Trying mutations in a nanobody against an arsenate reductase-like protein

The target is an arsenate reductase-like protein from Leadbetterella byssophila: MDTVKIYGIPNCDTVKKAITYLKDNQVPYIFHNFKTDGISPEKLKEWFETFGFNKVVNKSSSTYRALEDKSLVETPESAIKILQATPSMIKRPILENGNNKRIGFKKEEYDELFLK

The starting nanobody, numbered sequentially along the chain, is: QVQLAESGGGLVQPGGSLRLSCSASGGITRLLRMGWYRQAPGKQRELVASIIVILKGETNYADSVKGRFTISRDNVEKRVYLEMNNLKPEDTAVYYCNAITIYGNYWGQGTQVTVSS

Predicted complex (target, then binder):
């Protein structure tokens, strides 16, 4: 059985909702904090392929709005360094349960993974 | 090729101060973020402070150093500094300079800071 990994920033409301769901359903997990733990280029590329580049880059974030040169996040190659430098631009949470992956928190999507 | 060099480490008594400096050789361009990390023996490397160039110099600090440490950047000399005041034994670590550009993620070799009476 693979250990559930959840990626995000601890003070984010959506991340808190996802963690509350996991605790309420007695799902053990490891939390990966983007700000303190960083994120590898390999993991970001995997998420671009899994979820789509435009879904991983959070263009609704205040960090994106503050970015002076938005062309830096128009391609996957240039965006990797930007996301590593400012991880609050990564759509969160991201959940991994083995090969099963979800982006953002939707109860229905988590129910598909954890409820039978 | 970009190389980062730290200086200013050393041995200091509790309550003392140090100033770390990081310089870049090889022409650093398109800089996104600079920062300081530290690693104590047997522990994982942790963020100490960062300055996010592409967000107009927004700074971030680890909770354990807020109010005691200050990160700053000298754009003219292309250096980043860490002013460390009121040092405590738990600040003892190897301190690493980090720079992220559009082209790469670069690390220095580290400088030892030891806080001991």
């Amino acid at each position: 059985m693979d250990t559930v990994k959840i990626y995000g920033i601890p003070n984010c409301d959506t991340v808190k909702k996802a963690i509350t769901y996991l605790k309420d359903n007695q799902v053990p997990y490891i939390f990966h904090n983007f700000k303190t733990d960083g994120i590898s280029p390999e993991k970001l590329k995997e998420w671009f392929e899994t979820f789509g580049f435009n879904k991983v880059v959070n263009k609704s974030s205040s960090t994106y709005r503050a970015l002076e040169d938005k062309s830096l996040v128009e391609t996957p190659e240039s965006a990797i360094k930007i996301l590593q430098a400012t991880p609050s631009m990564i759509k969160r949470p991201i959940l991994e349960n083995g090969n099963n992956k979800r982006i953002g928190f939707k109860k229905e999507e988590y129910d598909e993974l954890f409820l039978k | 090729q970009v190389q980062l060099a730290e200086s200013g480490g050393g041995l200091v008594q509790p309550g003392g101060s140090l100033r770390l400096s990081c310089s870049a050789s090889g022409g650093i361009t398109r800089l996104l973020r600079m920062g300081w990390y530290r690693q104590a023996p047997g522990k994982q490397r942790e963020l100490v402070a960062s300055i996010i160039v592409i967000l107009k110099g927004e700074t971030n600090y680890a909770d354990s150093v807020k109010g005691r440490f200050t990160i700053s950047r000298d754009n003219v000399e292309k250096r980043v500094y860490l002013e460390m005041n009121n040092l405590k034994p738990e600040d003892t670590a190897v301190y690493y300079c980090n720079a992220i550009t559009i082209y790469g993620n670069y690390w220095g070799q580290g400088t030892q800071v030891t806080v001991s009476s």

All structures and binding changes here are computed predictions, not measurements.

Trial 1 tests Arg33Met + Asn105Trp in the binder, and the predicted effect on binding is unfavorable. In the starting design, Arg33 of CDR1 hydrogen-bonds to the backbone of target Gln84 and rests against target Ala85, while Asn105 of CDR3 only grazes the target. The variant has no reliable pose. Methionine cannot donate that hydrogen bond, though the bulky tryptophan could also be responsible.

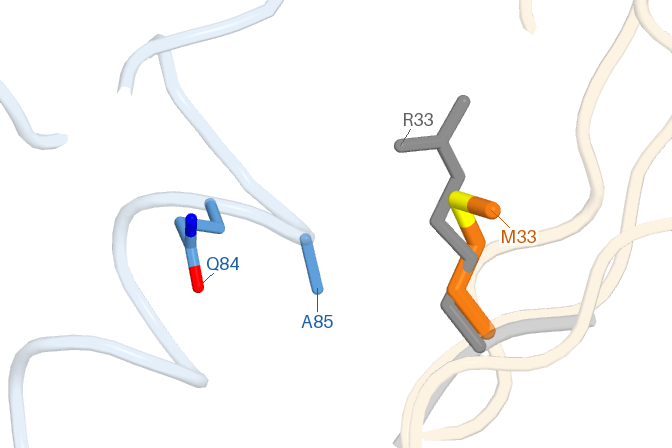
Arg33Met near target Gln84 and Ala85, with the old side chain gray, the new one orange and target residues blue. The close-ups each come from a single predicted structure, whose polar contacts are dashed; only those that persist from model to model count as bonds in the text.

Trial 2 is Leu32Tyr + Asn105Ser, and predicted affinity stands far below that of the incumbent, still the starting design. Binder Leu32 lies on a target helix, against Lys81, Ile82 and Ala85, and the variant cannot be placed with confidence. Since Asn105 contributes little contact, I suspect that tyrosine fits the leucine's spot poorly, but the pair doesn't isolate it.

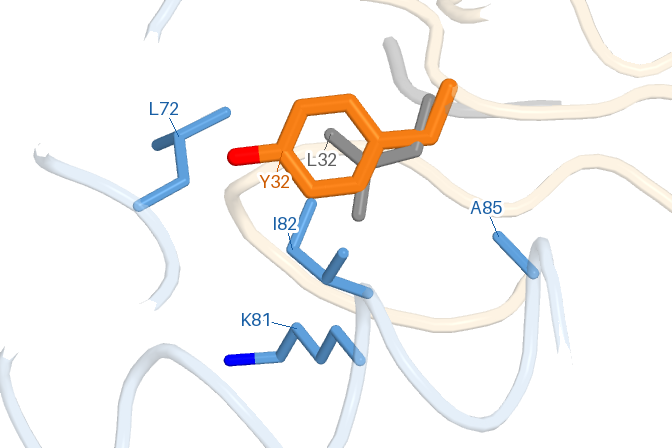
Leu32Tyr with target Leu72, Lys81, Ile82 and Ala85.

In trial 3, Leu32Trp + Lys56Asn + Ile100Tyr + Thr101Glu sharply reduces modelled binding. Binder Leu32 and Ile100 both press on the helix carrying target Lys81 and Ala85, Lys56 leans on target Glu68, and Thr101 is peripheral. No dependable pose remains. Two aromatic rings may crowd that helix, although any of the four mutations could contribute.

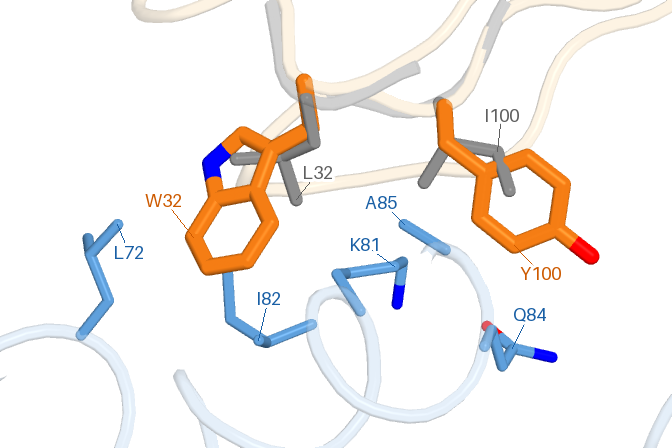
Leu32Trp and Ile100Tyr, overlaid on the earlier design's pose, with target Lys81, Ile82, Gln84 and Ala85.

Trial 4 evaluates Ile54Arg alone, and the computed call is strongly unfavorable. Ile54, in the binder's CDR2, sits against target Leu67 and Ile82, a hydrophobic patch where a loop meets a helix. With arginine there is no convincing pose, probably because burying a charge against those side chains costs hydration and offers no compensating partner.

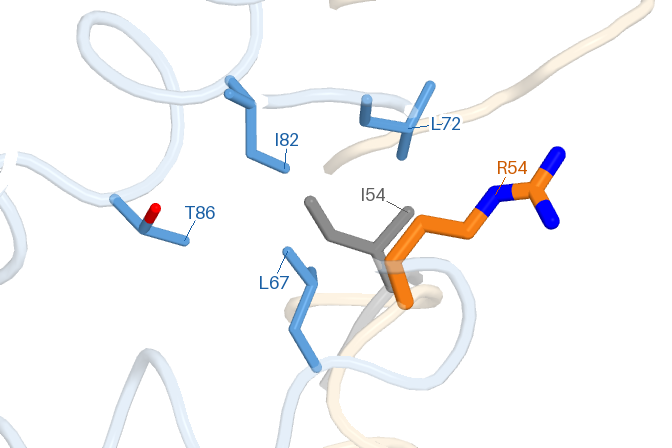
Ile54Arg with target Leu67, Leu72, Ile82 and Thr86.

After trial 5, Leu32Trp + Tyr103Lys, expected affinity is well below the incumbent's. Binder Tyr103 only brushes target Lys81, whereas Leu32 is properly seated on the helix, and the pose again becomes uncertain. This fits a dislike of large rings at 32, though placing a lysine near target Lys81 could hurt too.

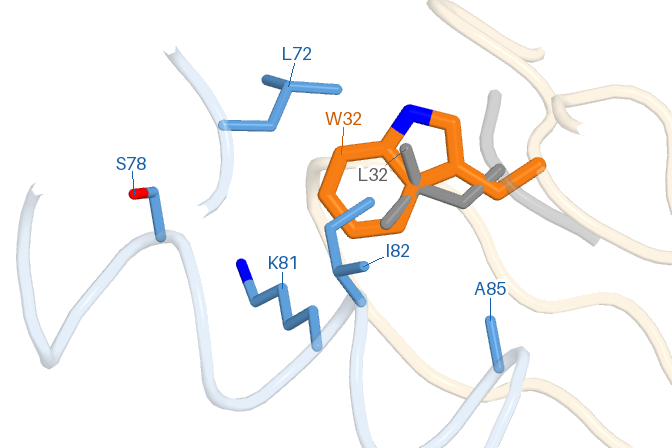
Leu32Trp with target Lys81, Ile82 and Ala85 among its neighbors.

In trial 6, Ile52Val + Leu55Ile + Ile100Leu + Ile102Leu boosts predicted binding, and all four carry forward. Binder Val52 stays at the fringe of target Ala85 and Thr86, and Ile55 keeps the contact with target Thr63 and Ala66. Leu100 holds target Gln84 and Ala85 but gives up Lys81, which Leu102 now engages along with Ser78, where Ile102 had hardly reached the target. Binder Glu58 also gains a hydrogen bond to target Thr86. Reshaping these side chains while keeping them aliphatic seems to improve the fit, but no single mutation can claim the credit.

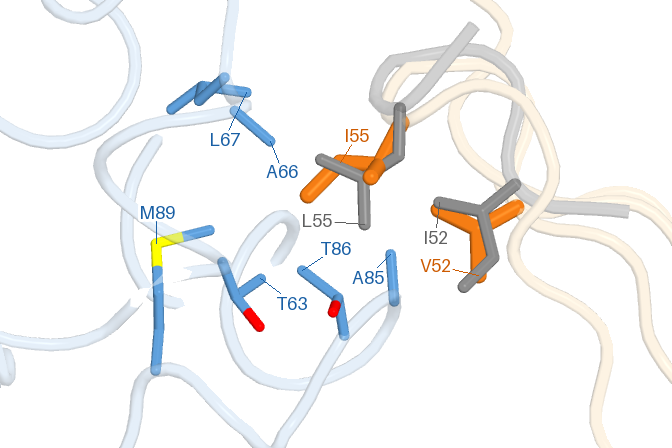
Leu55Ile and Ile52Val with target Thr63, Ala66, Ala85 and Thr86.

Trial 7 tests Leu100Gly + Thr101Asn + Leu102Thr + Gly104Gln, and the prediction is very unfavorable. The binder's two CDR3 leucines cover the target helix from Ser78 to Ala85, while 101 and 104 merely skim Lys81. The variant finds no trustworthy pose, plausibly because glycine and threonine strip away much of that nonpolar surface.

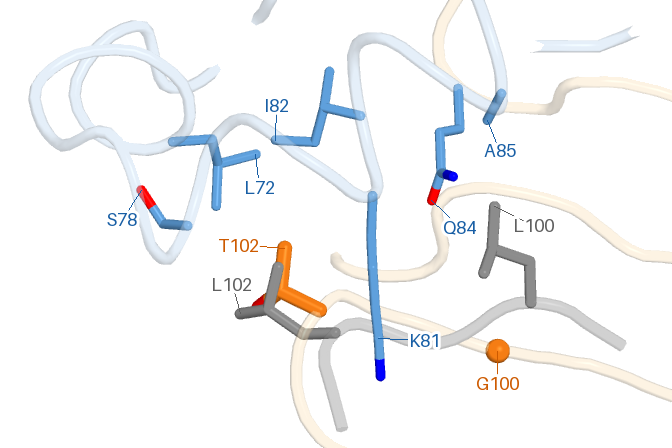
Leu102Thr and Leu100Gly with target Ser78, Lys81, Gln84 and Ala85.

Trial 8 is Ile54Tyr, and computed affinity falls far below the incumbent's. The binder's isoleucine was in contact with target Leu67 and Ile82, and with no reliable pose for the variant, the contacts can't say what goes wrong. The ring may be hard to seat with CDR2 as it stands.

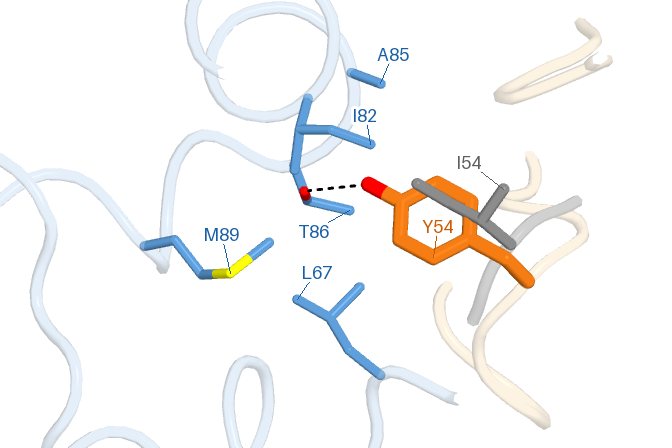
Ile54Tyr with target Leu67, Ile82, Ala85, Thr86 and Met89.

In trial 9, Leu100Gly by itself reduces predicted binding and leaves the pose uncertain. Glycine has no side chain to lay against target Gln84 and Ala85, and it may loosen CDR3 as well. The drop is milder than in trial 7, suggesting that the other mutations there added to the cost.

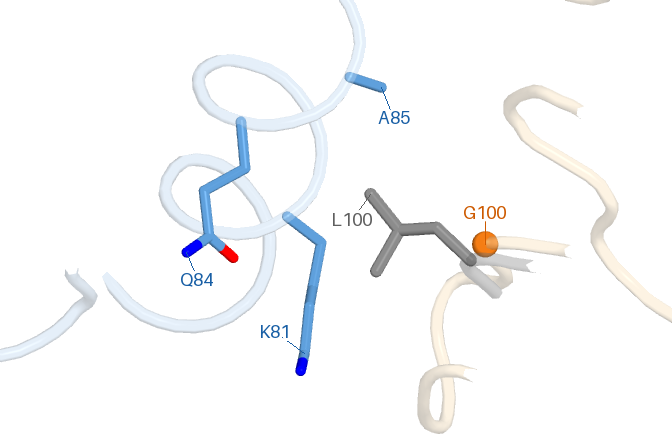
Leu100Gly with target Lys81, Gln84 and Ala85.

Trial 10 evaluates Arg33Lys + Ile54Thr, and the modelled effect on binding is unfavorable, with no dependable pose. Lysine keeps the charge of binder Arg33 but may not reproduce its hydrogen bond to the target Gln84 backbone. Threonine is branched like isoleucine but offers less nonpolar surface to target Leu67 and Ile82. Either could explain the loss.

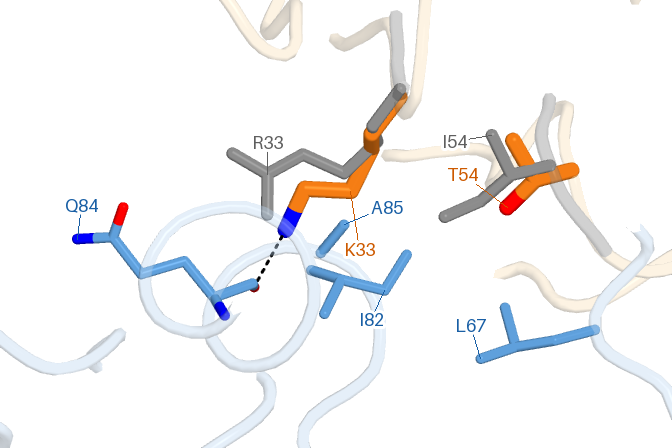
Ile54Thr and Arg33Lys with target Leu67, Ile82, Gln84 and Ala85.

After trial 11, Leu32Ile + Arg33Thr + Leu100Met + Leu102Ile, predicted affinity is lower than the incumbent's. Binder Ile32 keeps target Lys81 and Ile82 but loses Ala85, Thr33 loses the bond to target Gln84, and Met100 makes only glancing contact. Ile102 shifts from target Ser78 and Lys81 to Leu72, and the bond from binder Glu58 to target Thr86 disappears. Binder Arg30 gains a hydrogen bond to target Ser71 and Ile55 reaches target Thr86, but these apparently don't repay the looser hold around Ala85.

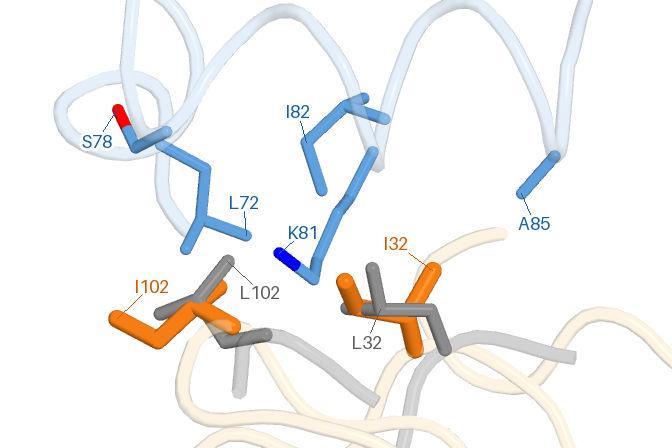
Leu32Ile and Leu102Ile with target Leu72, Ser78, Lys81, Ile82 and Ala85.

In trial 12, Glu58Tyr + Thr101Asp weakens modelled binding. Binder position 58, in CDR2, trades its hydrogen bond to target Thr86 for one to Ser88 and contact with Thr63, while binder Ile55 picks up Thr86. Asp101 stays as marginal to target Lys81 as the threonine was, forming no salt bridge. The contacts look respectable and don't explain the drop.

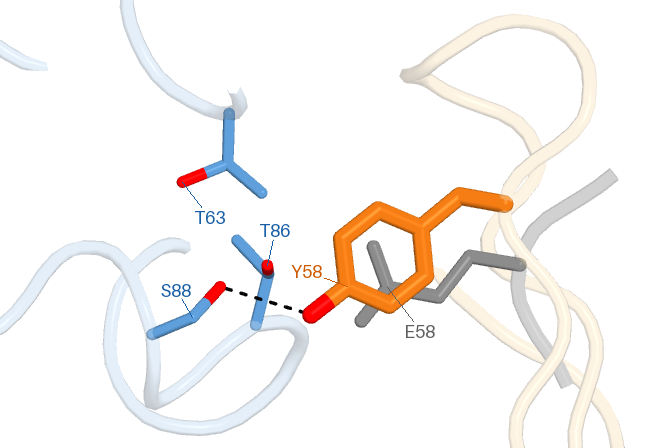
Glu58Tyr with target Thr63, Thr86 and Ser88.

Trial 13 tests Ile55Asn + Leu100Trp, and the computed call is heavily unfavorable. Binder Ile55 lies against Thr63 and Ala66 on one target helix, and Leu100 against Gln84 and Ala85 on another. The variant has no credible pose. A polar amide may suit the first spot poorly and a large ring the second, but their effects can't be separated.

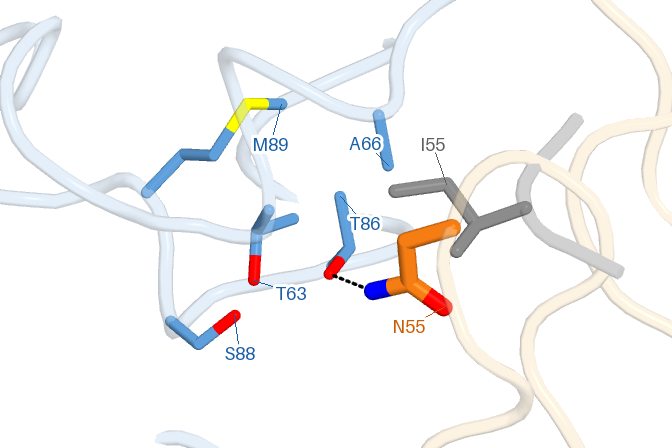
Ile55Asn with target Thr63, Ala66, Thr86, Ser88 and Met89.

Trial 14 is Val53Ile + Ile54Tyr, and predicted affinity rises above the incumbent's, so both are kept. Binder Tyr54 retains target Leu67 and Ile82 and extends to Thr86, both packing against it and hydrogen-bonding to it. Framework Asn60 gains a hydrogen bond to the backbone of target Lys35, while binder Glu58 loses its bond to Thr86. Position 53 has no steady target contact before or after, yet it is the only difference from trial 8. My inference is that Ile53 shapes or supports CDR2 so that the ring can fit.

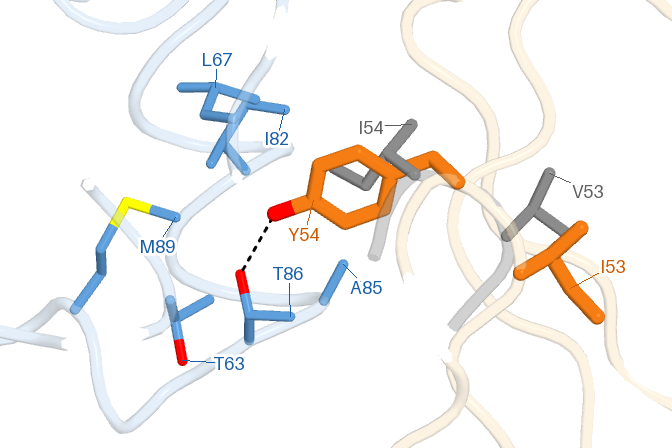
Ile54Tyr and Val53Ile with target Leu67, Ile82 and Thr86 among their neighbors.

In trial 15, Val52Ile + Tyr54Ile + Leu100Ile + Leu102Ile greatly reduces expected binding. In the incumbent, Val52 and Tyr54 both meet target Thr86, Leu100 covers target Gln84 and Ala85, and Leu102 touches target Ser78 and Ile82. All four return to their starting residues, and the pose becomes unreliable. Side-chain shape seems to matter here, beyond simply being hydrophobic.

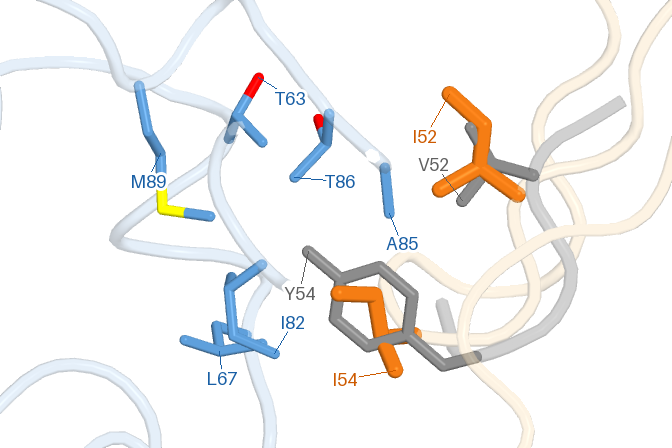
Tyr54Ile and Val52Ile with target Leu67, Ile82, Ala85 and Thr86.

Trial 16 evaluates Leu32Gly + Tyr54Ser, and the predicted effect is severely unfavorable, with no secure placement on the target. Binder Leu32 and Tyr54 both bear on target Ile82, so shrinking them together probably leaves a gap there. Serine keeps a hydroxyl but has neither the ring's reach nor its surface.

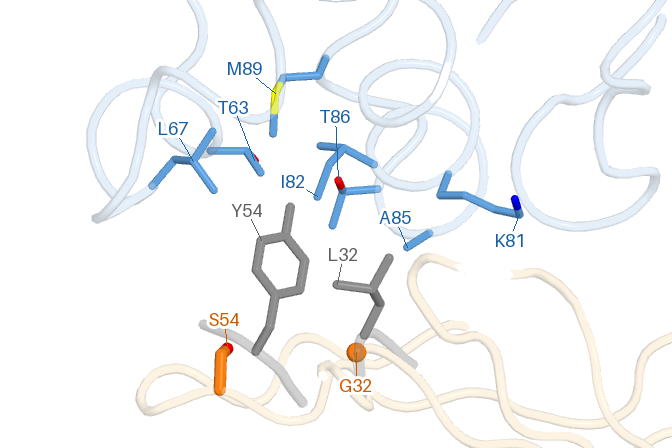
Tyr54Ser and Leu32Gly, overlaid on the earlier design's pose, with target Leu67, Lys81, Ile82, Ala85 and Thr86.

After trial 17, Tyr54Ile alone, computed affinity stands below the incumbent's. Isoleucine still covers target Leu67 and Ile82 but loses both kinds of contact with Thr86. Binder Glu58 resumes its bond to Thr86, and the bond from binder Asn60 to target Lys35 no longer involves that residue's backbone. So tyrosine is preferred when Ile53 is present, likely because it serves the hydrophobic patch and Thr86 at once.

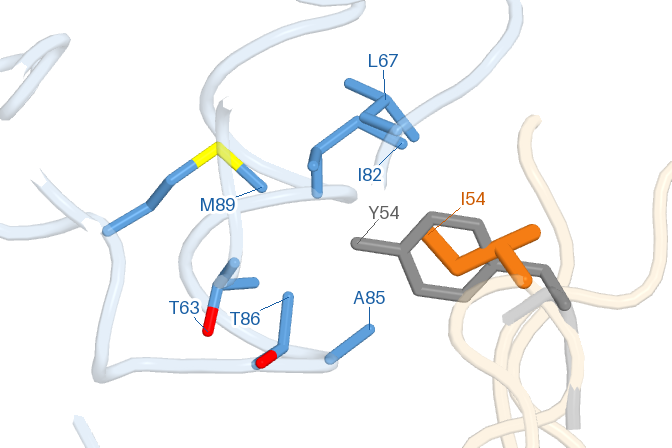
Tyr54Ile with target Leu67, Ile82, Ala85, Thr86 and Met89.

In trial 18, Lys56Gly improves predicted binding and joins the incumbent. Binder Lys56 touched target Glu68 in the starting design but has no steady partner by now, and glycine has none either, so contacts don't account for the gain. Glycine may let CDR2 turn more comfortably, or removing the charge may help.

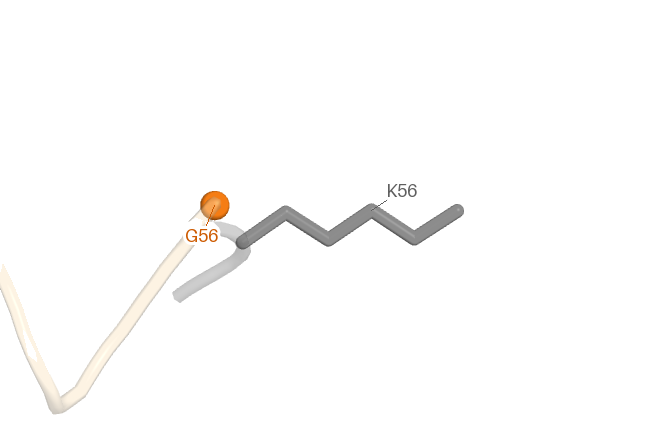
Lys56Gly, with no target residue close enough to be drawn.

Trial 19 tests Leu100Lys, and the modelled call is strongly unfavorable. Binder Leu100 was resting on target Gln84 and Ala85, and the variant has no reliable pose. Lysine probably puts a charge where nonpolar packing is needed, and nearby target Lys81 may repel it.

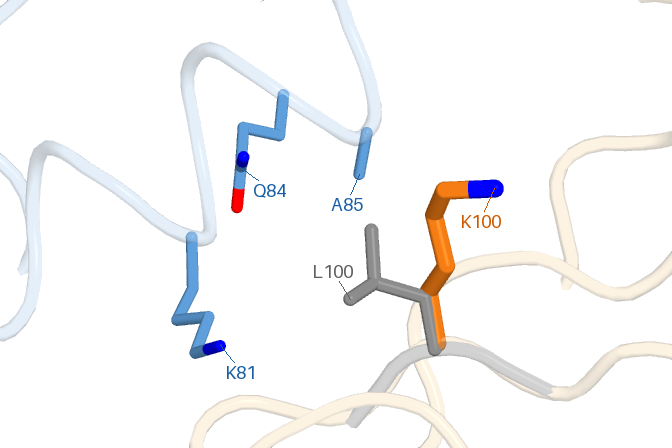
Leu100Lys, overlaid on the earlier design's pose, with target Lys81, Gln84 and Ala85.

The best design overall comes from trial 18 and carries Ile52Val + Val53Ile + Ile54Tyr + Leu55Ile + Lys56Gly + Ile100Leu + Ile102Leu. It is predicted to bind far better than the starting design, with a confidently modelled interface. Its sequence is: QVQLAESGGGLVQPGGSLRLSCSASGGITRLLRMGWYRQAPGKQRELVASIVIYIGGETNYADSVKGRFTISRDNVEKRVYLEMNNLKPEDTAVYYCNALTLYGNYWGQGTQVTVSS

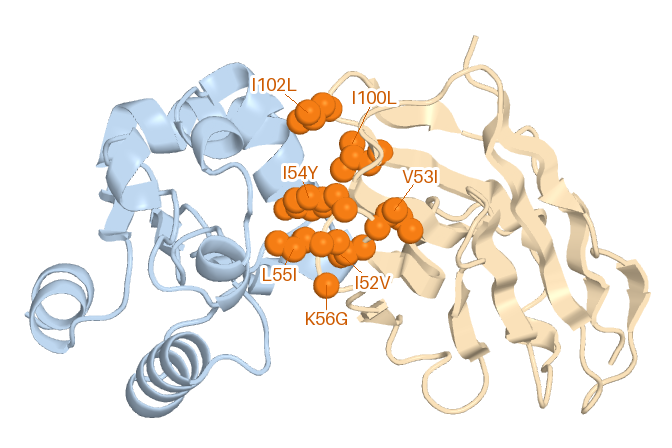
The whole final complex, with the target pale blue, the binder pale orange and side chains that differ from the start as orange spheres.

The predictions favor medium-sized aliphatic side chains along the target helix from Lys81 to Ala85. Binder Leu32 covers Lys81, Ile82 and Ala85, Leu100 covers Gln84 and Ala85, and Leu102 spans Ile82 and Leu72. Binder Arg33 adds a hydrogen bond to the Gln84 backbone. Every variant changing 32 or 33 fares worse, though always with other mutations present.

In CDR2, they favor Tyr54 across target Leu67, Ile82 and Thr86, provided Ile53 accompanies it. Val52 meets target Thr86, Ile55 lies on target Thr63, Ala66 and Leu67, and glycine beats lysine at 56. The final model also has binder Glu58 in a salt bridge with target Lys35, Asn60 bonded to that lysine's backbone, and framework Leu47 against target Thr36, though Asn60 and Leu47 are never varied.

The clearest things to avoid, by these predictions, are a positive charge at binder 54 or 100, glycine at 100, and Tyr54 next to Val53. Aromatic rings at 32 or 100 and small or polar residues at 32, 54, 55 or 102 also look unpromising, on evidence from combined mutations only.